Scientist: The site mixes greasy side chains with charged ones, across helices and loops. How does an antibody cover the first without stranding the second away from water? The target is a carrier domain-containing protein from Gammaproteobacteria.

Target sequence: MENVIRSYLNDLLEMDTETLQDDNNLIEYGLNSLALMFILEKLSARTKKKLNYADFVNNPTIKDWVNIIARAQQM

Starting Fv: VH: QVKLVESGGGVVQPGRSLRLSCEASGFTFSNYFLHWVRQAPGKGLEWVAVILDDVTIKYYADSVKGRFTISRDNSKNTVFMQMDSLRAEDTAVYYCHRNSLKTPQEFQYWGQGTLVTVSS VL: DIQMTQSPSTLSASVGDRVTITCRASQSVKNNAAWYQQKAGKAPKLLIYKASKLQSGVPSRFSGSGSETDFTLTISSLQPDDVATYYCQQYLFLPPTFGQGTKVEIK

Here is the predicted structure of the unmutated complex.
Amino acid sequence: MENVIRSYLNDLLEMDTETLQDDNNLIEYGLNSLALMFILEKLSARTKKKLNYADFVNNPTIKDWVNIIARAQQM
Amino acid sequence: QVKLVESGGGVVQPGRSLRLSCEASGFTFSNYFLHWVRQAPGKGLEWVAVILDDVTIKYYADSVKGRFTISRDNSKNTVFMQMDSLRAEDTAVYYCHRNSLKTPQEFQYWGQGTLVTVSS
Amino acid sequence: DIQMTQSPSTLSASVGDRVTITCRASQSVKNNAAWYQQKAGKAPKLLIYKASKLQSGVPSRFSGSGSETDFTLTISSLQPDDVATYYCQQYLFLPPTFGQGTKVEIK
């Protein structure tokens, strides 16, 4: 899952996402509402789970997104 | 030499439809997200809709959802907004604008706007 | 929706004065705030993005500061060309939302 998230971010951020730590605040690296809309549509399609925008924007790290997705998949 | 030109505004009765167009030049149109933002006379700015570079990815303000449809034709460098079931509160100047795929938070260029008046 | 509350609604100042406009978000938007200038009958013009980044071609007398919920636009020395309405905007949350505007006038 982490590598999938990094792949999507690499299309949208002005940096090589291989250099991001999983606890870096993505908003400081250019994440915004439009990029997040795009990523959530992709992640929802891939996981077949409805993912909550507020959960992602309020926890804007790769580590937290991986955990949010893992919990959604257990339900 | 970026240029955005809106058209299709006019005076219509409530319940009628209009189609707005925004024709773009001076940039690689397919690389940009296109937005509509409106401003009621004497009022502030309200975001309305966005269409991403993928013509299937769209988002709408709750106030227009189900009534307005954003679309784009990259071969014509044009973004559209079909406005159905128009209401008096839709009266506004409608601006199109773009932002970058890499920095989509920046609203760098705006058109001059087209006026839509919905009244009896 | 995130509310952006601007203060003051109207500001009257003399040429050369330092002008400060504030904007408060109803919850943290980090640094995802922008400022626009709109002159009568014209489209908005971007001045500041990412809270403090000056857009290309904007005079250096304009500056932005703040983060989280509290943002400030400053005009260090007001010029006649700066008569306009100014809007803040957050773009972290959907929908992107604007402040109600601040009209700046010359005394």
């Amino acid at each position: 899952m982490e590598n999938v998230i990094r792949s999507y971010l690499n299309d949208l951020l002005e940096m090589d996402t291989e250099t991001l730590q999983d606890d870096n605040n993505l908003i400081e690296y250019g994440l915004n509402s439009l990029a997040l809309m795009f990523i959530l549509e992709k992640l929802s399609a891939r996981t077949k789970k409805k993912l909550n925008y507020a959960d992602f924007v309020n926890n804007p790290t790769i580590k937290d997104w991986v955990n949010i997705i893992a919990r959604a998949q257990q339900m | 030499q970026v240029k955005l030109v809106e058209s299709g505004g006019g005076v219509v009765q409530p319940g009628r439809s209009l189609r707005l167009s925004c024709e773009a030049s001076g940039f690689t149109f397919s690389n940009y997200f296109l937005h509509w933002v409106r401003q009621a006379p004497g009022k502030g700015l309200e975001w309305v809709a966005v269409i991403l570079d993928d013509v299937t990815i769209k988002y709408y303000a709750d106030s227009v959802k189900g009534r307005f449809t954003i679309s784009r034709d990259n071969s014509k460098n044009t973004v559209f907004m079909q406005m159905d079931s128009l209401r008096a509160e839709d009266t506004a100047v409608y601006y199109c604008h773009r932002n970058s795929l890499k920095t989509p938070q920046e609203f760098q260029y705006w058109g001059q706007g087209t006026l839509v008046t919905v009244s009896s | 929706d995130i509310q952006m509350t601007q203060s003051p609604s109207t500001l009257s100042a003399s040429v050369g004065d330092r002008v400060t406009i504030t904007c408060r978000a109803s919850q943290s938007v980090k640094n995802n705030a922008a400022w626009y200038q709109q002159k009568a009958g014209k489209a908005p013009k971007l001045l500041i993005y990412k809270a403090s980044k000056l857009q290309s071609g904007v005079p250096s007398r304009f500056s932005g500061s703040g983060s989280e919920t509290d943002f400030t636009l400053t005009i260090s020395s007001l010029q006649p060309d700066d008569v306009a309405t100014y809007y803040c905007q957050q773009y972290l949350f959907l929908p992107p939302t604007f402040g109600q505007g601040t009209k700046v006038e010359i005394k």

Colleague: Every structure and binding effect here is computed, and none is measured. H: and L: mark the antibody's heavy and light chains, numbered sequentially, and unprefixed residues are the target's. Each step is compared with the incumbent, the best design so far. Initially that is the starting Fv, which has no reliable pose.

Scientist: Classify H:I57T with L:L94G: enhancing, neutral or detrimental?

Colleague: Detrimental, as predicted. These swaps trim hydrophobic surface from CDR-H2 and CDR-L3, but neither design docks convincingly, so contacts cannot explain the loss.

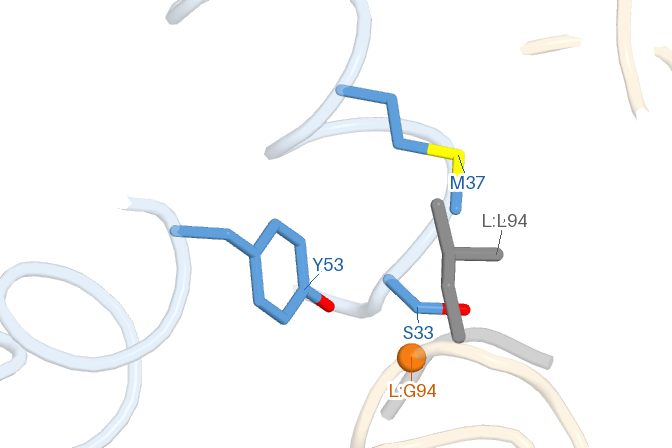
L:L94G near S33, M37 and Y53, with the old side chain gray, the new one orange and target residues blue. Throughout, dashed lines are the polar contacts of just the one model drawn; the text goes by what most predictions agree on, which may be fewer bonds.

Scientist: If we make H:L52F and L:L92P, do we lose affinity?

Colleague: Yes, predicted affinity falls. CDR-H2 gains a ring and CDR-L3 loses a backbone NH, but there is still no dependable pose to interpret.

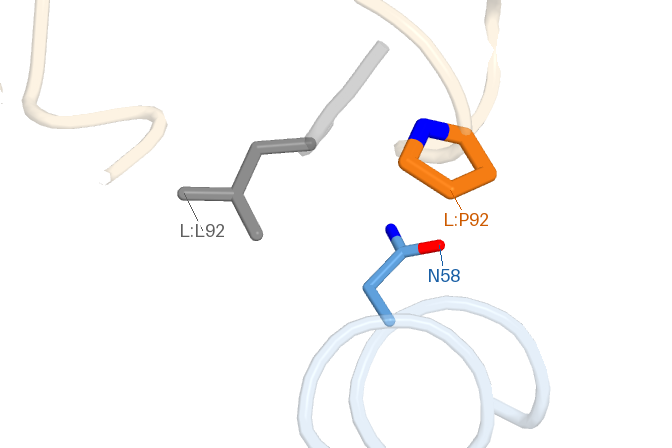
L:L92P near N58, with the old binder laid onto the new pose.

Scientist: What happens with H:F33E, H:K102H, H:P104F and H:Q105Y?

Colleague: Predicted binding goes down. CDR-H1 trades an aromatic for an acid and CDR-H3 becomes more aromatic, with the docking still unresolved. The starting Fv stays.

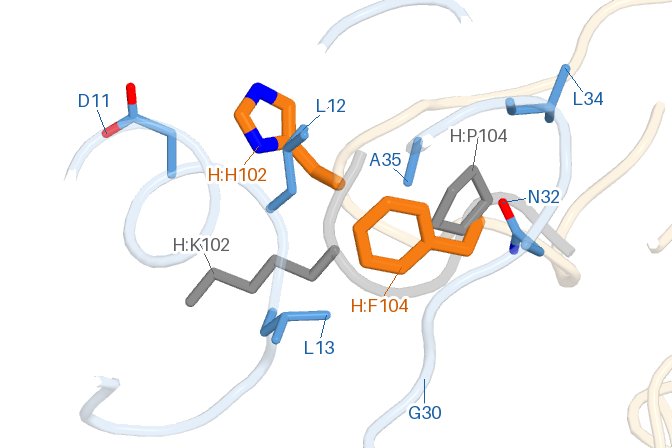
H:P104F and H:K102H near L12, L13, N32, L34 and A35.

Scientist: Are H:H35Y, H:L52I, H:L101P and H:P104E a gain or a loss?

Colleague: Seemingly a gain in modelled binding, and this becomes the incumbent. A credible pose appears. H:Y35 in CDR-H1 lies against L34 and M37, H:I52 in CDR-H2 meets M37 and E41, and in CDR-H3, H:P101 rests on F38 while H:E104 grazes N32. Covering that hydrophobic helix face plausibly helps, and proline may steady the loop, but the four swaps share the credit.

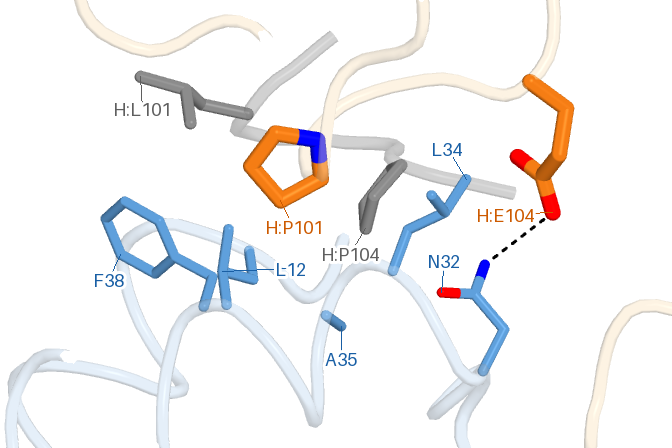
H:L101P and H:P104E near L12, N32, L34 and F38, with the old binder laid onto the new pose.

Scientist: How do you classify H:P101T with L:N32G?

Colleague: Strongly detrimental in the prediction. H:P101 was touching F38, and L:N32 in CDR-L1 was brushing the target's L31 and N32. Now the pose is uncertain. Both swaps allow more backbone freedom, which may unsettle the loops.

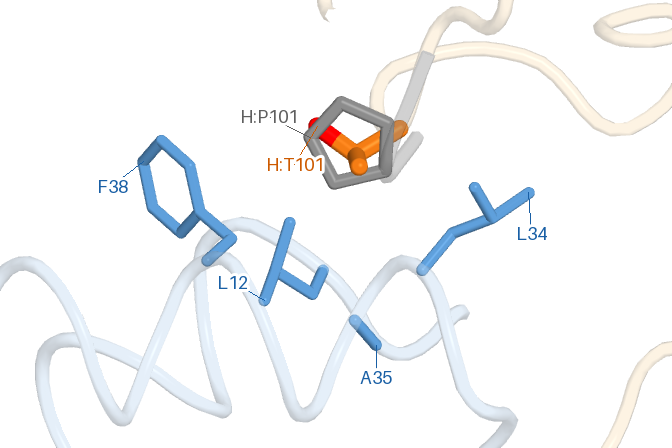
H:P101T near L12, L34, A35 and F38, with the variant laid onto the earlier pose.

Scientist: Do H:P101V and L:Y91H cost affinity?

Colleague: Yes, computed affinity falls. Valine keeps F38 and adds L12, and the histidine in CDR-L3 preserves tyrosine's contact with N32 and backbone hydrogen bonds to S33. H:T103 even bonds to the L12 backbone, and H:E104 reaches E14. However, H:F107 leaves L34. That loss, or the two acids meeting, might outweigh the additions.

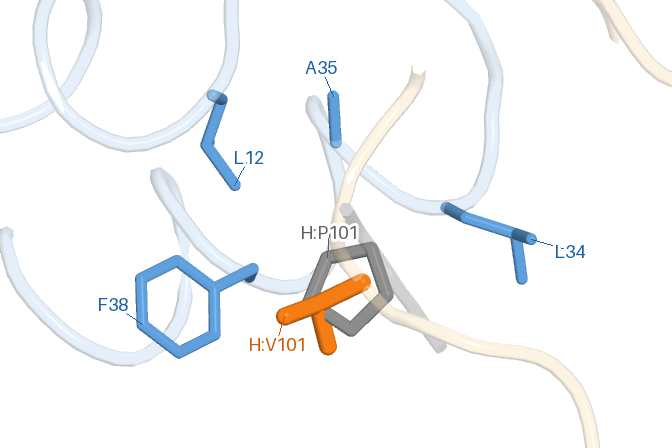
H:P101V near L12, L34, A35 and F38.

Scientist: What happens to binding with H:Y35D, H:S100G, H:F107A and L:Y91L?

Colleague: It likely goes down in the model, and no clear pose remains. H:Y35 and H:F107 both covered L34, H:S100 skimmed it, and L:Y91 sat by N32 and S33. Removing three rings and putting an acid beside hydrophobic residues probably undermines that patch.

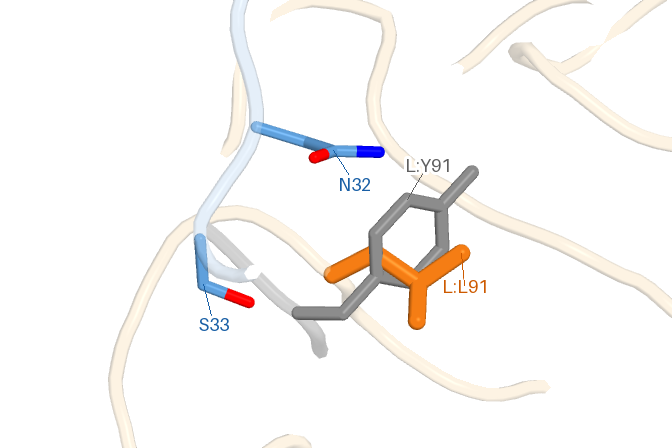
L:Y91L near the target's N32 and S33.

Scientist: Gain or loss for H:N99E with L:L94Y?

Colleague: A large predicted loss. H:N99 in CDR-H3 lay against L34, and L:L94 against S33, M37 and Y53. The variant has no trustworthy pose. Burying a charge beside L34 could be costly, as could crowding the leucine's place with tyrosine.

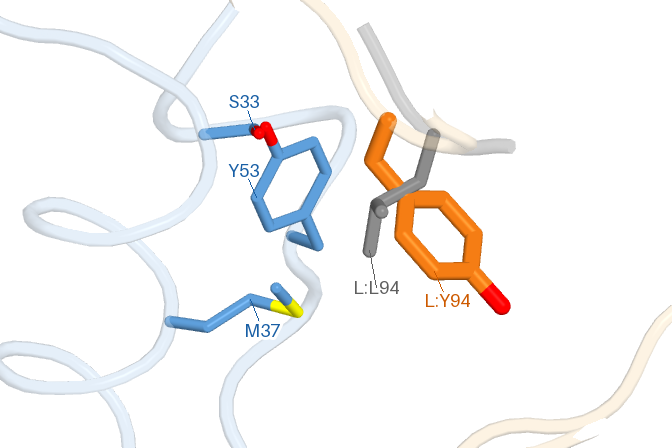
L:L94Y near S33, M37 and Y53.

Scientist: Which class does H:P101I with L:K30E fall into?

Colleague: Detrimental to computed binding, with the docking again in doubt. Proline contacted F38, and L:K30 in CDR-L1 contacted I27 and E28. Isoleucine stays hydrophobic but lacks proline's constraint, while the new glutamate may repel E28.

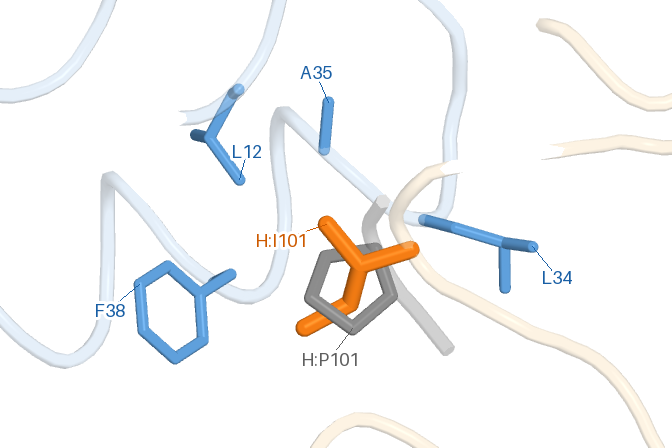
H:P101I near L12, L34, A35 and F38.

Scientist: If we make H:I52F and H:Y59H, does affinity drop?

Colleague: Yes, it is predicted to. In CDR-H2, phenylalanine keeps isoleucine's partners, M37 and E41. Histidine gives up tyrosine's packing against M37 and Y53 for a hydrogen bond to E41. H:P101 gains L34, but H:F33 loses M37. I infer that the polar bond doesn't repay the reduced cover of M37.

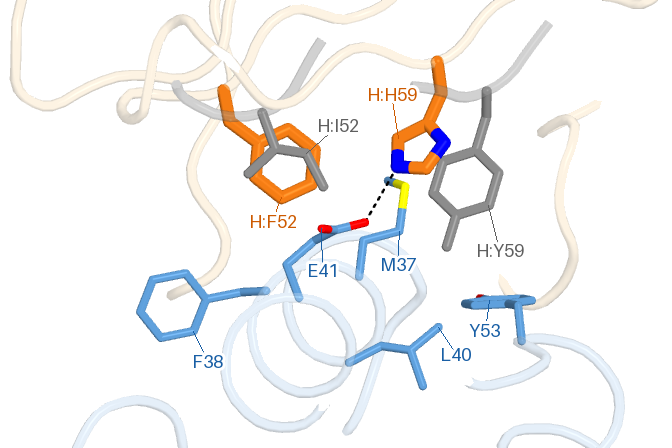
H:I52F and H:Y59H near M37, F38, L40, E41 and Y53.

Scientist: What do H:V55G and H:T56I do to binding?

Colleague: It likely goes up, by the prediction, and both swaps join the incumbent. Neither CDR-H2 position touches the target consistently, before or after. Instead, H:V50 picks up M37, H:I57 picks up L40 and H:P101 picks up L34. The effect looks indirect, perhaps because glycine lets the loop turn differently.

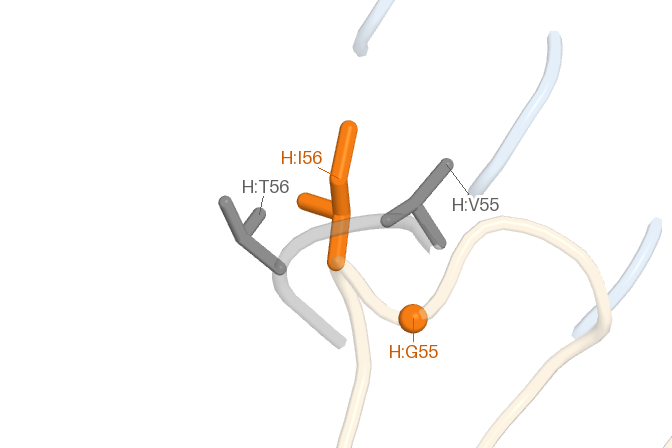
H:V55G and H:T56I, with the old binder laid onto the new pose and no target residue close enough to draw.

Scientist: Are H:I52V, H:P101S, L:F93Y and L:L94F a gain or a loss?

Colleague: Seemingly a large loss in modelled binding, leaving no convincing pose. H:I52 had met M37 and E41, and H:P101 had met L12, L34 and F38. In CDR-L3, L:F93 touched V57, and L:L94 touched S33, M37 and Y53. Shrinking two side chains and enlarging two may spoil the fit.

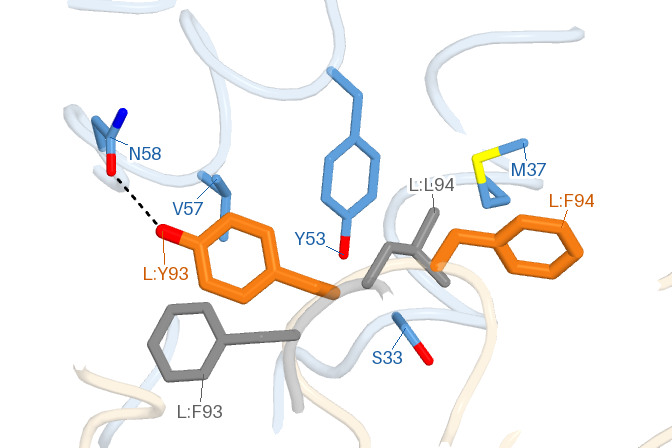
L:F93Y and L:L94F near S33, M37, Y53, V57 and N58.

Scientist: Classify L:Y91W with L:L94W.

Colleague: Strongly detrimental, as computed. L:W91 keeps the backbone bonds to S33 but loses N32, and L:W94 keeps M37 and Y53 but loses S33. Although L:L92 gains V57, three heavy-chain contacts go: H:V50 with M37, H:D54 with E41, and H:I57 with L40. The bulky rings may tilt CDR-H2 away from the helix.

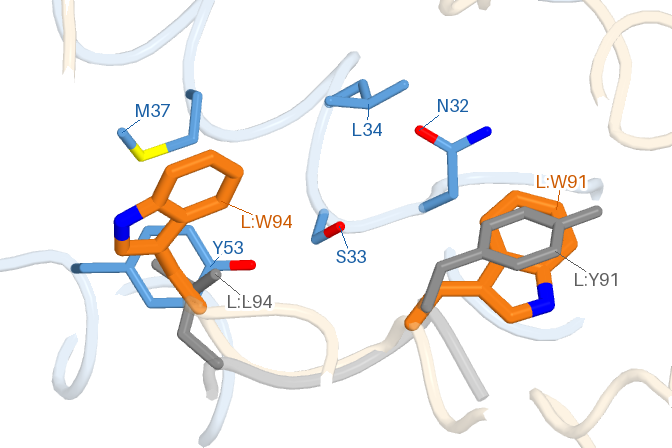
L:L94W and L:Y91W near N32, S33, L34, M37 and Y53.

Scientist: Do we lose affinity with H:D54E and H:I57L?

Colleague: No, predicted affinity rises sharply, giving a new incumbent. H:E54 still sits against the like-charged E41, as aspartate did, but adds a salt bridge to K42. H:L57 keeps isoleucine's contacts with L40 and E41. Both now hydrogen-bond to E41 through their backbones, as do H:G55 and H:I56, and H:D53 also pairs with K42. H:V50 loses M37 and L:L94 loses S33. Glutamate's reach and leucine's different branching may let the loop cradle E41, replacing the water around its charge.

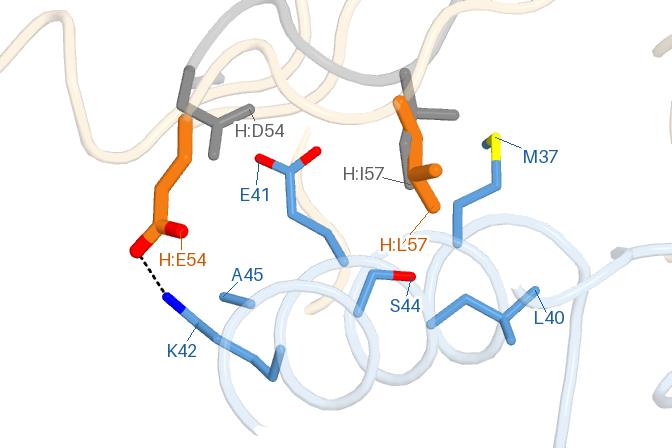
H:I57L and H:D54E near M37, L40, E41, K42, S44 and A45.

Scientist: What happens with H:Y35D and H:I56F?

Colleague: Predicted binding goes far down. Aspartate loses tyrosine's light touch on L34 and M37. Phenylalanine still meets E41 but trades A45 for S44, and the backbone bonds from positions H:55 and H:56 to E41 disappear. H:V50 regains M37 and L:L94 regains S33. A disturbed cradle or a poorly solvated aspartate could explain the drop.

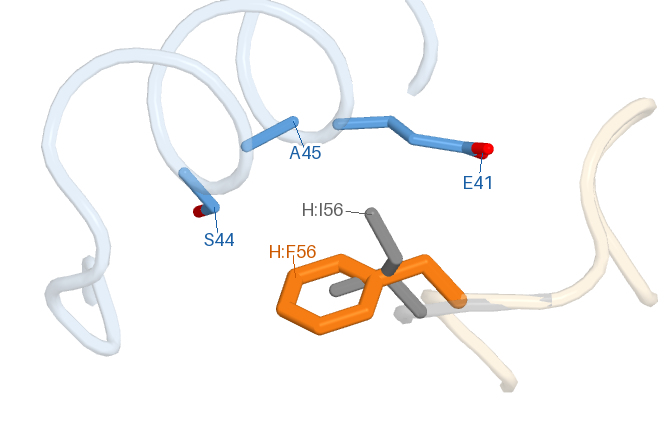
H:I56F near E41, S44 and A45.

Scientist: Which design comes out best overall?

Colleague: The one combining H:H35Y, H:L52I, H:L101P and H:P104E with H:V55G, H:T56I, H:D54E and H:I57L. Its light chain is unchanged, its modelled interface is confident, and it is predicted to bind far better than the start.

Final Fv: VH: QVKLVESGGGVVQPGRSLRLSCEASGFTFSNYFLYWVRQAPGKGLEWVAVIIDEGILKYYADSVKGRFTISRDNSKNTVFMQMDSLRAEDTAVYYCHRNSPKTEQEFQYWGQGTLVTVSS VL: DIQMTQSPSTLSASVGDRVTITCRASQSVKNNAAWYQQKAGKAPKLLIYKASKLQSGVPSRFSGSGSETDFTLTISSLQPDDVATYYCQQYLFLPPTFGQGTKVEIK

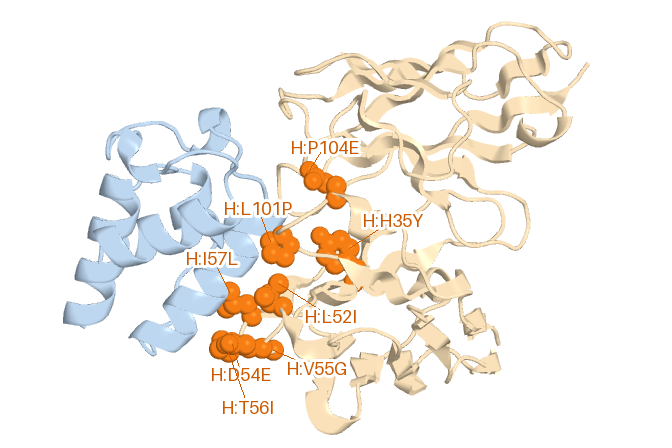
The whole final complex, with the target pale blue, the binder pale orange and side chains that differ from the start as orange spheres.

Scientist: So what does this target want from a binder?

Colleague: The predictions favor hydrophobic cover for L34, M37 and F38, from H:F33, H:I52, H:Y59, H:P101 and H:F107, with neutral H:N99 alongside. Next to that, they favor a CDR-H2 whose backbone, from H:53 to H:57, bonds to E41. That loop carries acids at H:53 and H:54 for K42, glycine at H:55, and aliphatic side chains at H:56 and H:57.

On the light chain, they favor keeping the backbone bonds from L:Y91 and L:L92 to S33, L:F93 against V57, and leucine at L:94 against M37 and Y53. L:K30 and L:K50 supply positive partners for E28 and E14.

They disfavor acids beside L34, replacing H:P101, reversing the charge at L:30, and aromatic rings at H:52, H:56 or L:94. Since every step combines swaps, these are patterns across variants, and no single swap's effect is isolated.